Scientist: How can a nanobody grip a surface where small hydrophobic patches lie among charged and polar side chains? The target is a BlaI/MecI/CopY family transcriptional regulator from Actinomycetes.

Its sequence is: MFGLGERESAIMDVLWTAERPMKVREVLDSLEGRRLAYTTVMTILDNLHRKEWVQRAMGGLAYRYVPAFSREEAAARALRQVLQASGDPDGALLYFAESATDRESELLRAALGKKQRRS

The starting nanobody, numbered sequentially rather than by an antibody scheme, is: QVQLVESGGGLVQAGGSLRLSCAASRRLSSNYNVAWFRQAPGKEREFVAKIFLRYDLTTYGDSVKGRFTISRDKGKNTVYLQMDSLKPEDTAVYYCAAVDRPVKNLSESEFDYWGQGTQVTVSS

Backbone model:
């Protein structure tokens, strides 16, 4: 998911679902159906931090972790990568906009209107 | 793009309290890291506290941990630094800094936007 391995994606899903800072033990306890060691979860969280997928802060004797960006932001970043990897990013974006549903068009208009008025 | 203005500095007796405010020129999304740094005369700029606005994840420098609290008003563009049990060693110009991306460390080089600073003086 979004260029992450299976374990990384599972841990990000835990963090997004919790909507609060989590310690390694809390993340481990939330990984249903997975039998991972504490040190394995800690190593994956450290790697996610190095990749800038999470932010962390020392709370007492242990780090607490949060997602660096939301699920929606991760999806938007992945969409941008698809556009940039295409042979014609501008053309792909225009085609998407021209074929947008009524709902998509409303959301885009609202979002772009706010952005232009608040530069 | 984002302007930051600090306020709330001043002169206070040792053991006293002050609350600093950092007002941003526009709403800050959850992507922002906002920090306080300080610089005493003749010293390099020192990290004080940081808040990552996604779920308000806070980080403190060792010299202020337990005495200072960083927070924000979720409905406003303002980040606060509550400074309790002030010591003469806390005397410095306090700067608000911000960046709209993840940070890897607590270095001042990680931050793009800076305020002009507010003076805090703690007397014996």
């Amino acid at each position: 998911m979004f260029g992450l391995g299976e374990r990384e994606s599972a841990i990000m899903d835990v963090l997004w679902t919790a909507e609060r800072p989590m310690k390694v033990r809390e993340v481990l306890d939330s990984l249903e159906g997975r039998r991972l060691a504490y040190t394995t979860v800690m190593t994956i969280l450290d790697n996610l931090h190095r990749k800038e997928w999470v932010q962390r802060a020392m709370g007492g004797l242990a780090y607490r972790y949060v997602p660096a960006f939301s699920r929606e932001e991760a999806a938007a970043r992945a969409l941008r990568q698809v556009l940039q990897a295409s042979g014609d990013p501008d053309g792909a974006l225009l085609y998407f906009a021209e074929s947008a549903t009524d709902r998509e068009s409303e959301l885009l208009r609202a979002a772009l209107g706010k952005k232009q008025r608040r530069s | 793009q984002v302007q930051l203005v600090e306020s709330g500095g001043g002169l206070v007796q040792a053991g006293g309290s002050l609350r600093l405010s950092c007002a941003a020129s526009r709403r800050l999304s959850s992507n922002y890291n906002v920090a306080w740094f300080r610089q005493a005369p003749g010293k390099e700029r020192e990290f004080v506290a940081k808040i990552f606005l996604r779920y308000d994840l806070t980080t403190y420098g060792d010299s202020v941990k337990g005495r200072f609290t960083i927070s924000r008003d979720k409905g406003k563009n303002t980040v606060y630094l509550q400074m309790d049990s002030l010591k003469p060693e806390d005397t410095a110009v306090y700067y608000c800094a911000a960046v709209d991306r993840p940070v890897k460390n607590l270095s001042e080089s990680e931050f793009d936007y800076w305020g002009q600073g507010t003076q805090v003086t703690v007397s014996s």

Colleague: All structures and outcomes here are computed, with none measured experimentally. We compare each variant with the reference, the best design so far.

Scientist: How does T59→E/K104→R affect the thermodynamic favourability of binding?

Colleague: It is predicted to go up, so this variant becomes the reference. In CDR3, K104 merely rests against the target's E52, whereas arginine forms a salt bridge with it. In CDR2, glutamate sits against the target's A57, which T59 only grazes. Either change could contribute.

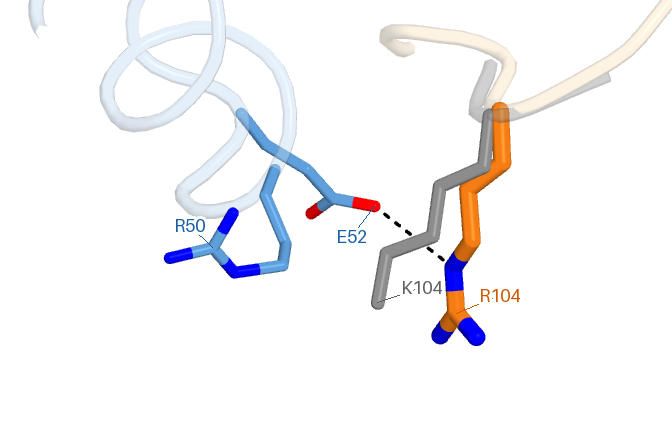
K104→R beside the target's R50 and E52, with the old side chain gray, the new orange and target residues blue. Here and below, any dashes link polar atoms that lie close in one sampled model; only those that persist from model to model count as bonds in the text.

Scientist: What does P102→V/V103→N do to affinity?

Colleague: It lowers predicted affinity sharply. P102 lies against the target's E52, Q55 and A68, but valine meets E73 instead, and position 103 loses its backbone hydrogen bond to the target's Q55. The binder shifts, weakening its R54 contacts too. These CDR3 residues may help set its orientation.

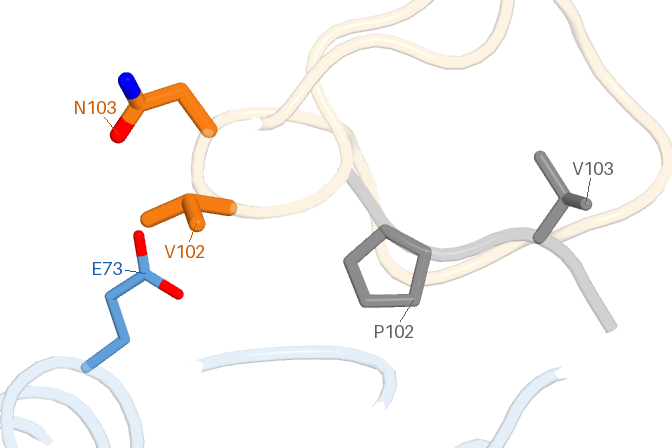
P102→V/V103→N near the target's E73, with the old binder overlaid on the new pose.

Scientist: How does R54→L/P102→I alter the interaction?

Colleague: The modelled interaction is enhanced, and both changes carry forward. In CDR2, leucine keeps contact with the target's P67 and F69 but gives up arginine's backbone hydrogen bonds and salt bridge to the target's E73. The binder's N31 also releases that glutamate. Isoleucine retains proline's partners, and its larger hydrophobic surface may cover them better.

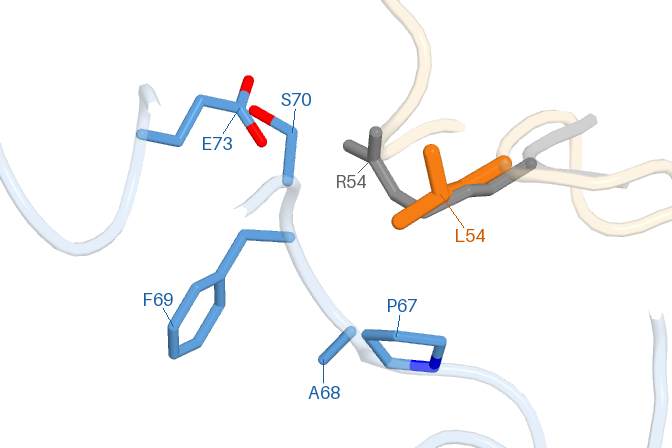
R54→L beside the target's P67, A68, F69 and E73.

Scientist: Can you tell me whether S30→N/Y55→L improves or worsens binding?

Colleague: It worsens predicted binding greatly. In CDR2, Y55 spans the target's E19, R20, V66 and P67, while leucine finds no stable partner and the binder moves. In CDR1, S30 only brushes the target's E73, so losing the broad aromatic ring seems the likelier cause.

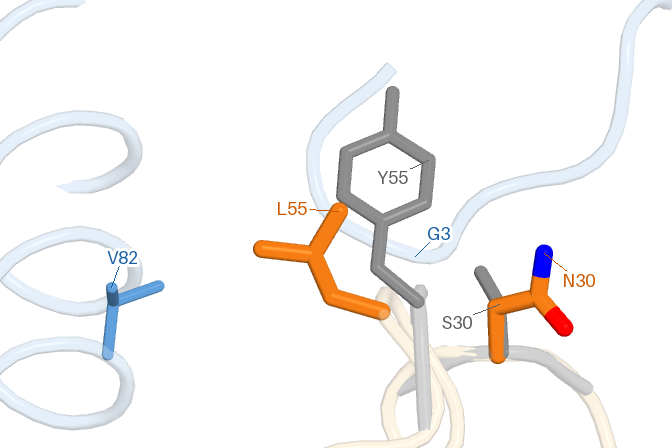
S30→N/Y55→L with the target's G3 and V82, the old binder overlaid on the new pose.

Scientist: Does Y32→W/L54→R improve binding?

Colleague: No, the prediction is roughly neutral, and the reference stays. Neither aromatic at CDR1 position 32 engages the target steadily. Arginine regains a hydrogen bond to the target's P67 backbone and contact with A68. Position 54 apparently accepts either residue, hinting that I102 supplies the earlier gain.

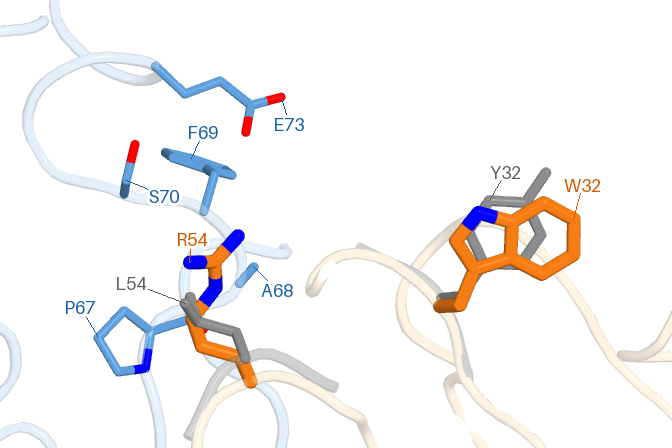
Y32→W/L54→R with the target's P67, A68, F69 and E73.

Scientist: True or false: with N33→T/Y55→K, the binder no longer binds as well as the reference.

Colleague: True, it is expected to bind far less well. In CDR1, threonine loses N33's hydrogen bond to the target's Q55. Lysine reaches the target's W16 and A18 backbones but abandons E19 and P67, and neighbouring CDR2 contacts disappear. New hydrogen bonds need not repay lost packing.

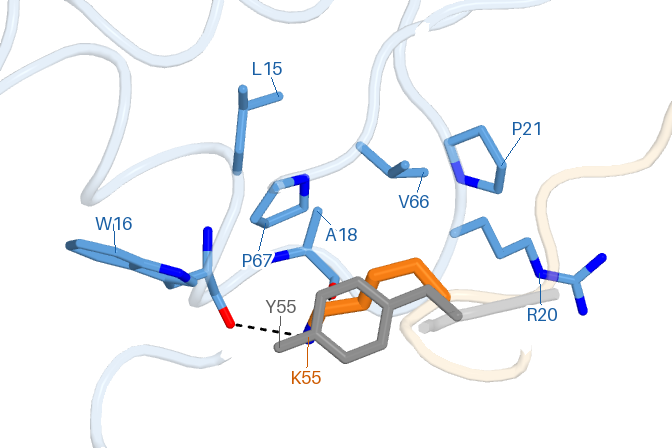
Y55→K among the target's W16, A18, R20, V66 and P67.

Scientist: How does the favourability of binding respond to L57→V/I102→G?

Colleague: The computed favourability drops steeply. In CDR2, L57 nestles among the target's P21, Q55, R56, A57, R64 and V66; the shorter valine reaches only P21. Glycine removes the side chain at 102, and the binder's T58, V103 and R104 lose hydrogen bonds. Both changes probably leave gaps.

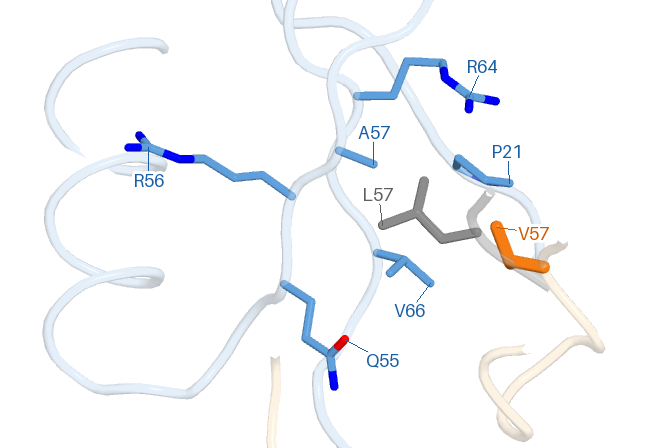
L57→V among the target's P21, Q55, A57, R64 and V66.

Scientist: What happens to affinity with Y55→V/L57→G?

Colleague: Predicted affinity falls a long way. The complex has no reliable arrangement, so new contacts are unknown. Both original side chains touch the target's V66, and shrinking them together plausibly strips out the hydrophobic core of the interface.

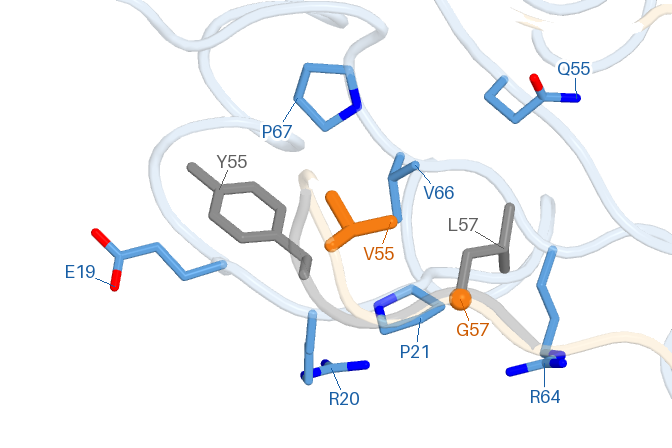
Y55→V/L57→G overlaid on the reference pose, near the target's R20, P21, V66 and P67.

Scientist: What is the effect of N33→Q/Y55→N on the interaction?

Colleague: It is predicted to be greatly diminished, with the binder's placement uncertain. Glutamine keeps N33's amide but adds a carbon, which may misalign the bond to the target's Q55. Asparagine offers little of tyrosine's surface for covering the target's V66 and P67.

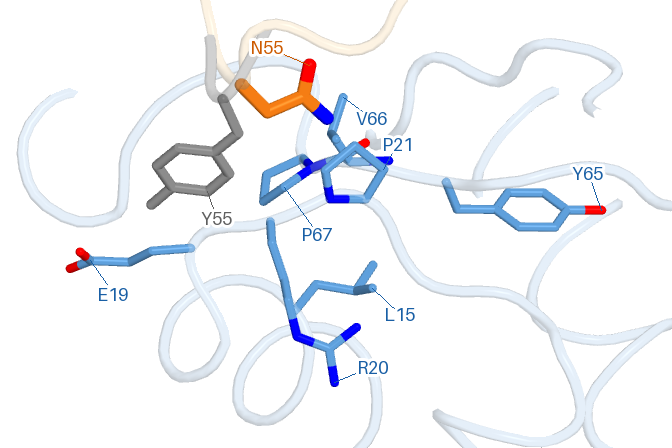
Y55→N overlaid on the reference pose, near the target's E19, R20, V66 and P67.

Scientist: Is binding better or worse with E59→M/I102→N?

Colleague: Much worse, as modelled. Methionine still touches the target's A57 but loses E59's hydrogen bond to the target's M58 backbone. N102 bonds to the target's Q55 while leaving E52 and A68, and the binder's N33 and V103 lose their own bonds to that glutamine. The new amide may compete with them.

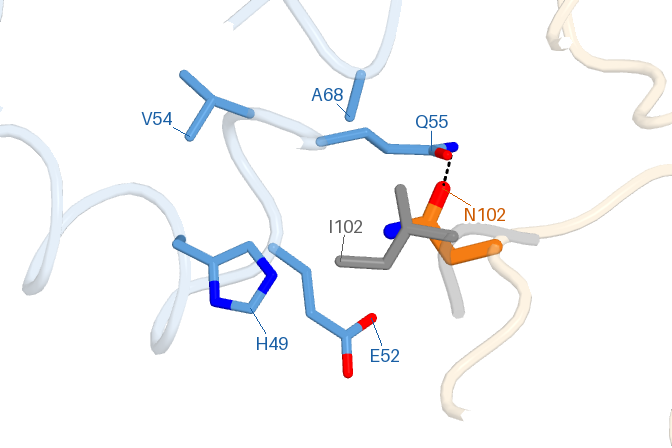
I102→N beside the target's E52, Q55 and A68.

Scientist: Does N33→H/L54→W make binding stronger?

Colleague: No, it is predicted to be far weaker, and no dependable complex emerges. Histidine may not reproduce N33's bond to the target's Q55, and tryptophan may crowd the target's P67 and F69. Their effects cannot be separated.

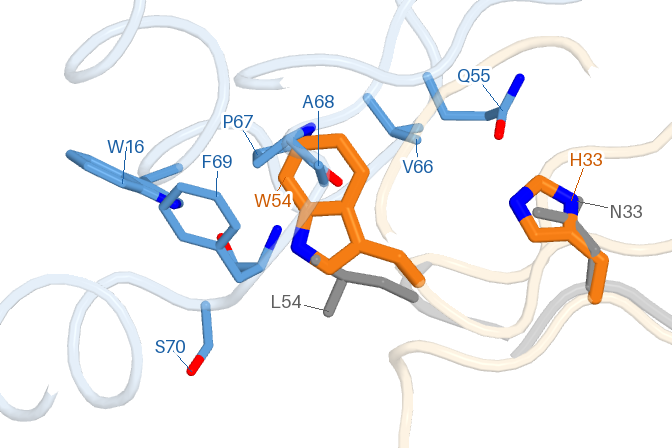
N33→H/L54→W overlaid on the reference pose, near the target's Q55, P67 and F69.

Scientist: True or false: Y55→I/L57→A binds less well than the reference.

Colleague: True, by a wide predicted margin, and without a trustworthy binding geometry. Both replacements are hydrophobic, but they probably lack the shape and reach to cover the target's surface around P21 and V66.

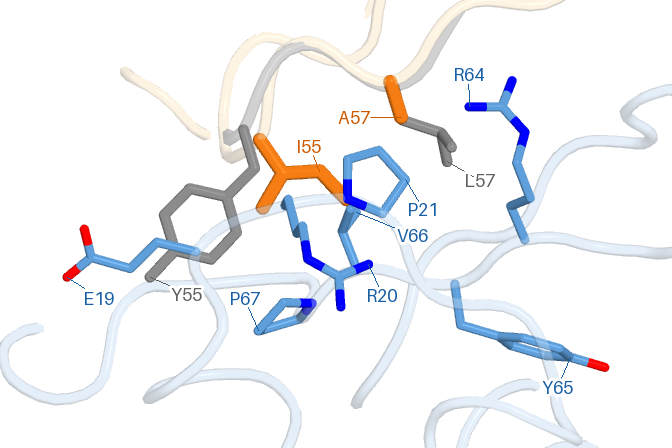
Y55→I/L57→A overlaid on the reference pose, near the target's R20, P21, V66 and P67.

Scientist: How is the favourability of binding affected by T58→H/V103→Y?

Colleague: It goes down heavily in the prediction. The binder's T58 and V103 use their backbones to hydrogen-bond to the target's R64 and Q55, respectively. Histidine makes only glancing contact and tyrosine nothing lasting. Bulky rings may displace the main chain, so side chains can matter even where the backbone does the bonding.

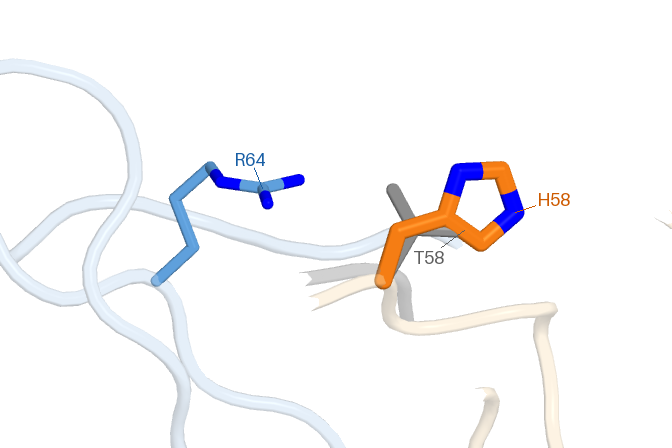
T58→H beside the target's R64.

Scientist: What does L54→Y/L57→I do to affinity?

Colleague: It lowers the expected affinity greatly. Tyrosine adds contacts with the target's A68 and S70, but isoleucine loses the target's Q55 and R56. The binder's Y55 and T58 also lose contacts. Isoleucine branches nearer the backbone than leucine and may fit poorly, though the new ring could also disturb the loop.

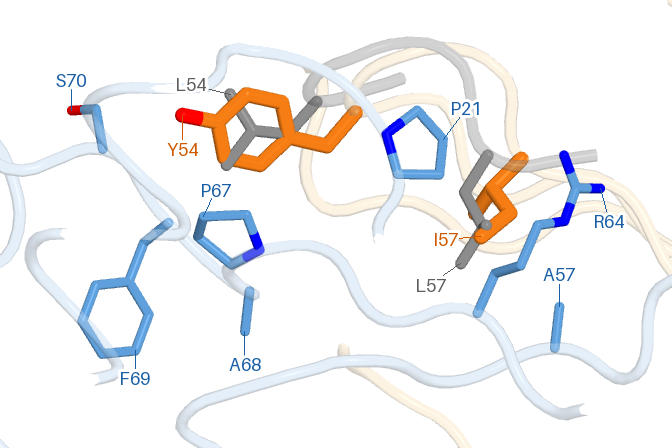
L54→Y/L57→I with the target's P21, A57, R64, P67 and F69.

Scientist: How does L54→R/E59→T change the interaction?

Colleague: The predicted interaction is diminished. Arginine recovers its backbone hydrogen bonds and its salt bridge to the target's E73. Threonine, however, loses the bond to the target's M58 and scarcely reaches A57, while the binder's R104 loses its bond to the target's R50 backbone. Since R54 looks neutral alongside W32, losing E59 is the likelier cost.

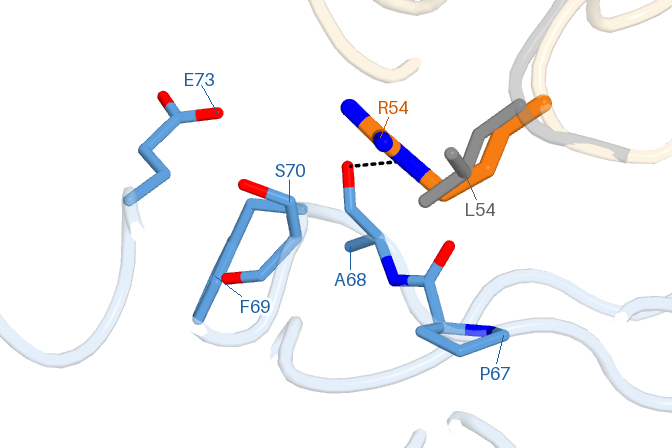
L54→R beside the target's P67, A68, F69 and E73.

Scientist: Does L57→D/T58→D improve or worsen binding?

Colleague: It worsens computed binding severely, leaving no credible placement. Although the target's R56 and R64 are nearby, aspartate at 57 would put a charge where leucine is enclosed, probably at a high cost in lost hydration. The second aspartate may disturb the adjoining backbone bond.

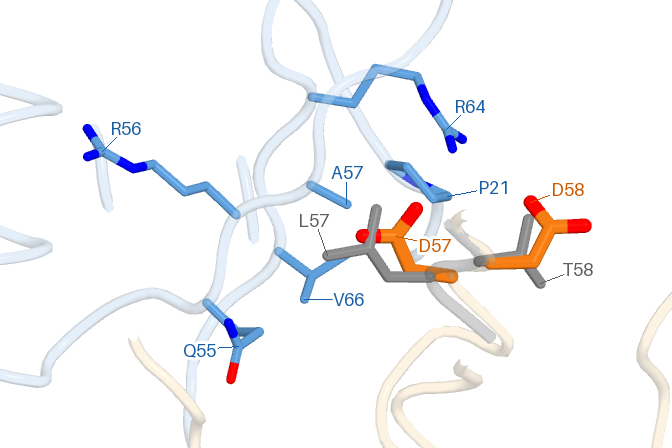
L57→D/T58→D overlaid on the reference pose, near the target's P21, R56, R64 and V66.

Scientist: Which design comes out best overall?

Colleague: The one carrying R54→L/T59→E/P102→I/K104→R. It is predicted to bind far better than the start, with a confidently modelled interface.

Its sequence is: QVQLVESGGGLVQAGGSLRLSCAASRRLSSNYNVAWFRQAPGKEREFVAKIFLLYDLTEYGDSVKGRFTISRDKGKNTVYLQMDSLKPEDTAVYYCAAVDRIVRNLSESEFDYWGQGTQVTVSS

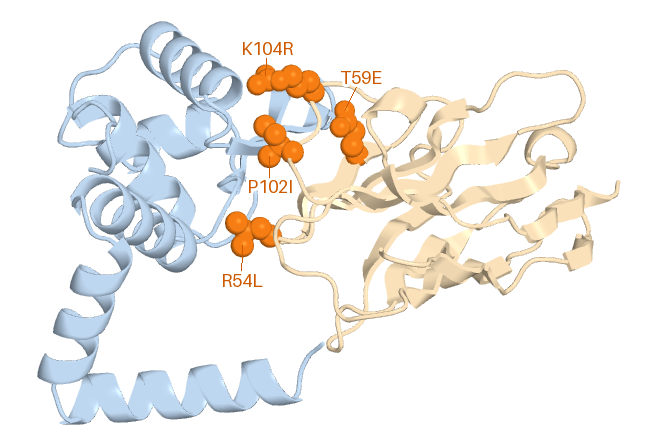
The final complex, with the target pale blue, the binder pale orange and side chains that differ from the start as orange spheres.

Scientist: What does this target want from a binder?

Colleague: The predictions favor a closely fitted CDR2, with aromatic Y55 and aliphatic L57 around the target's P21, V66 and P67, and F52 against its Q55, V66 and A68. Binder position 54 takes leucine or arginine. In CDR3, they favor hydrophobic I102, with R104 pairing with the target's E52.

They also favor keeping the binder's hydrogen bonds: N33 and the V103 backbone to the target's Q55, the T58 backbone to its R64, and E59 to its M58 backbone. They argue against shrinking or adding charge at binder positions 55 and 57, glycine or asparagine at 102, and rings at 33, 54, 58 or 103. Because the changes come in pairs, these preferences for individual positions remain inferences.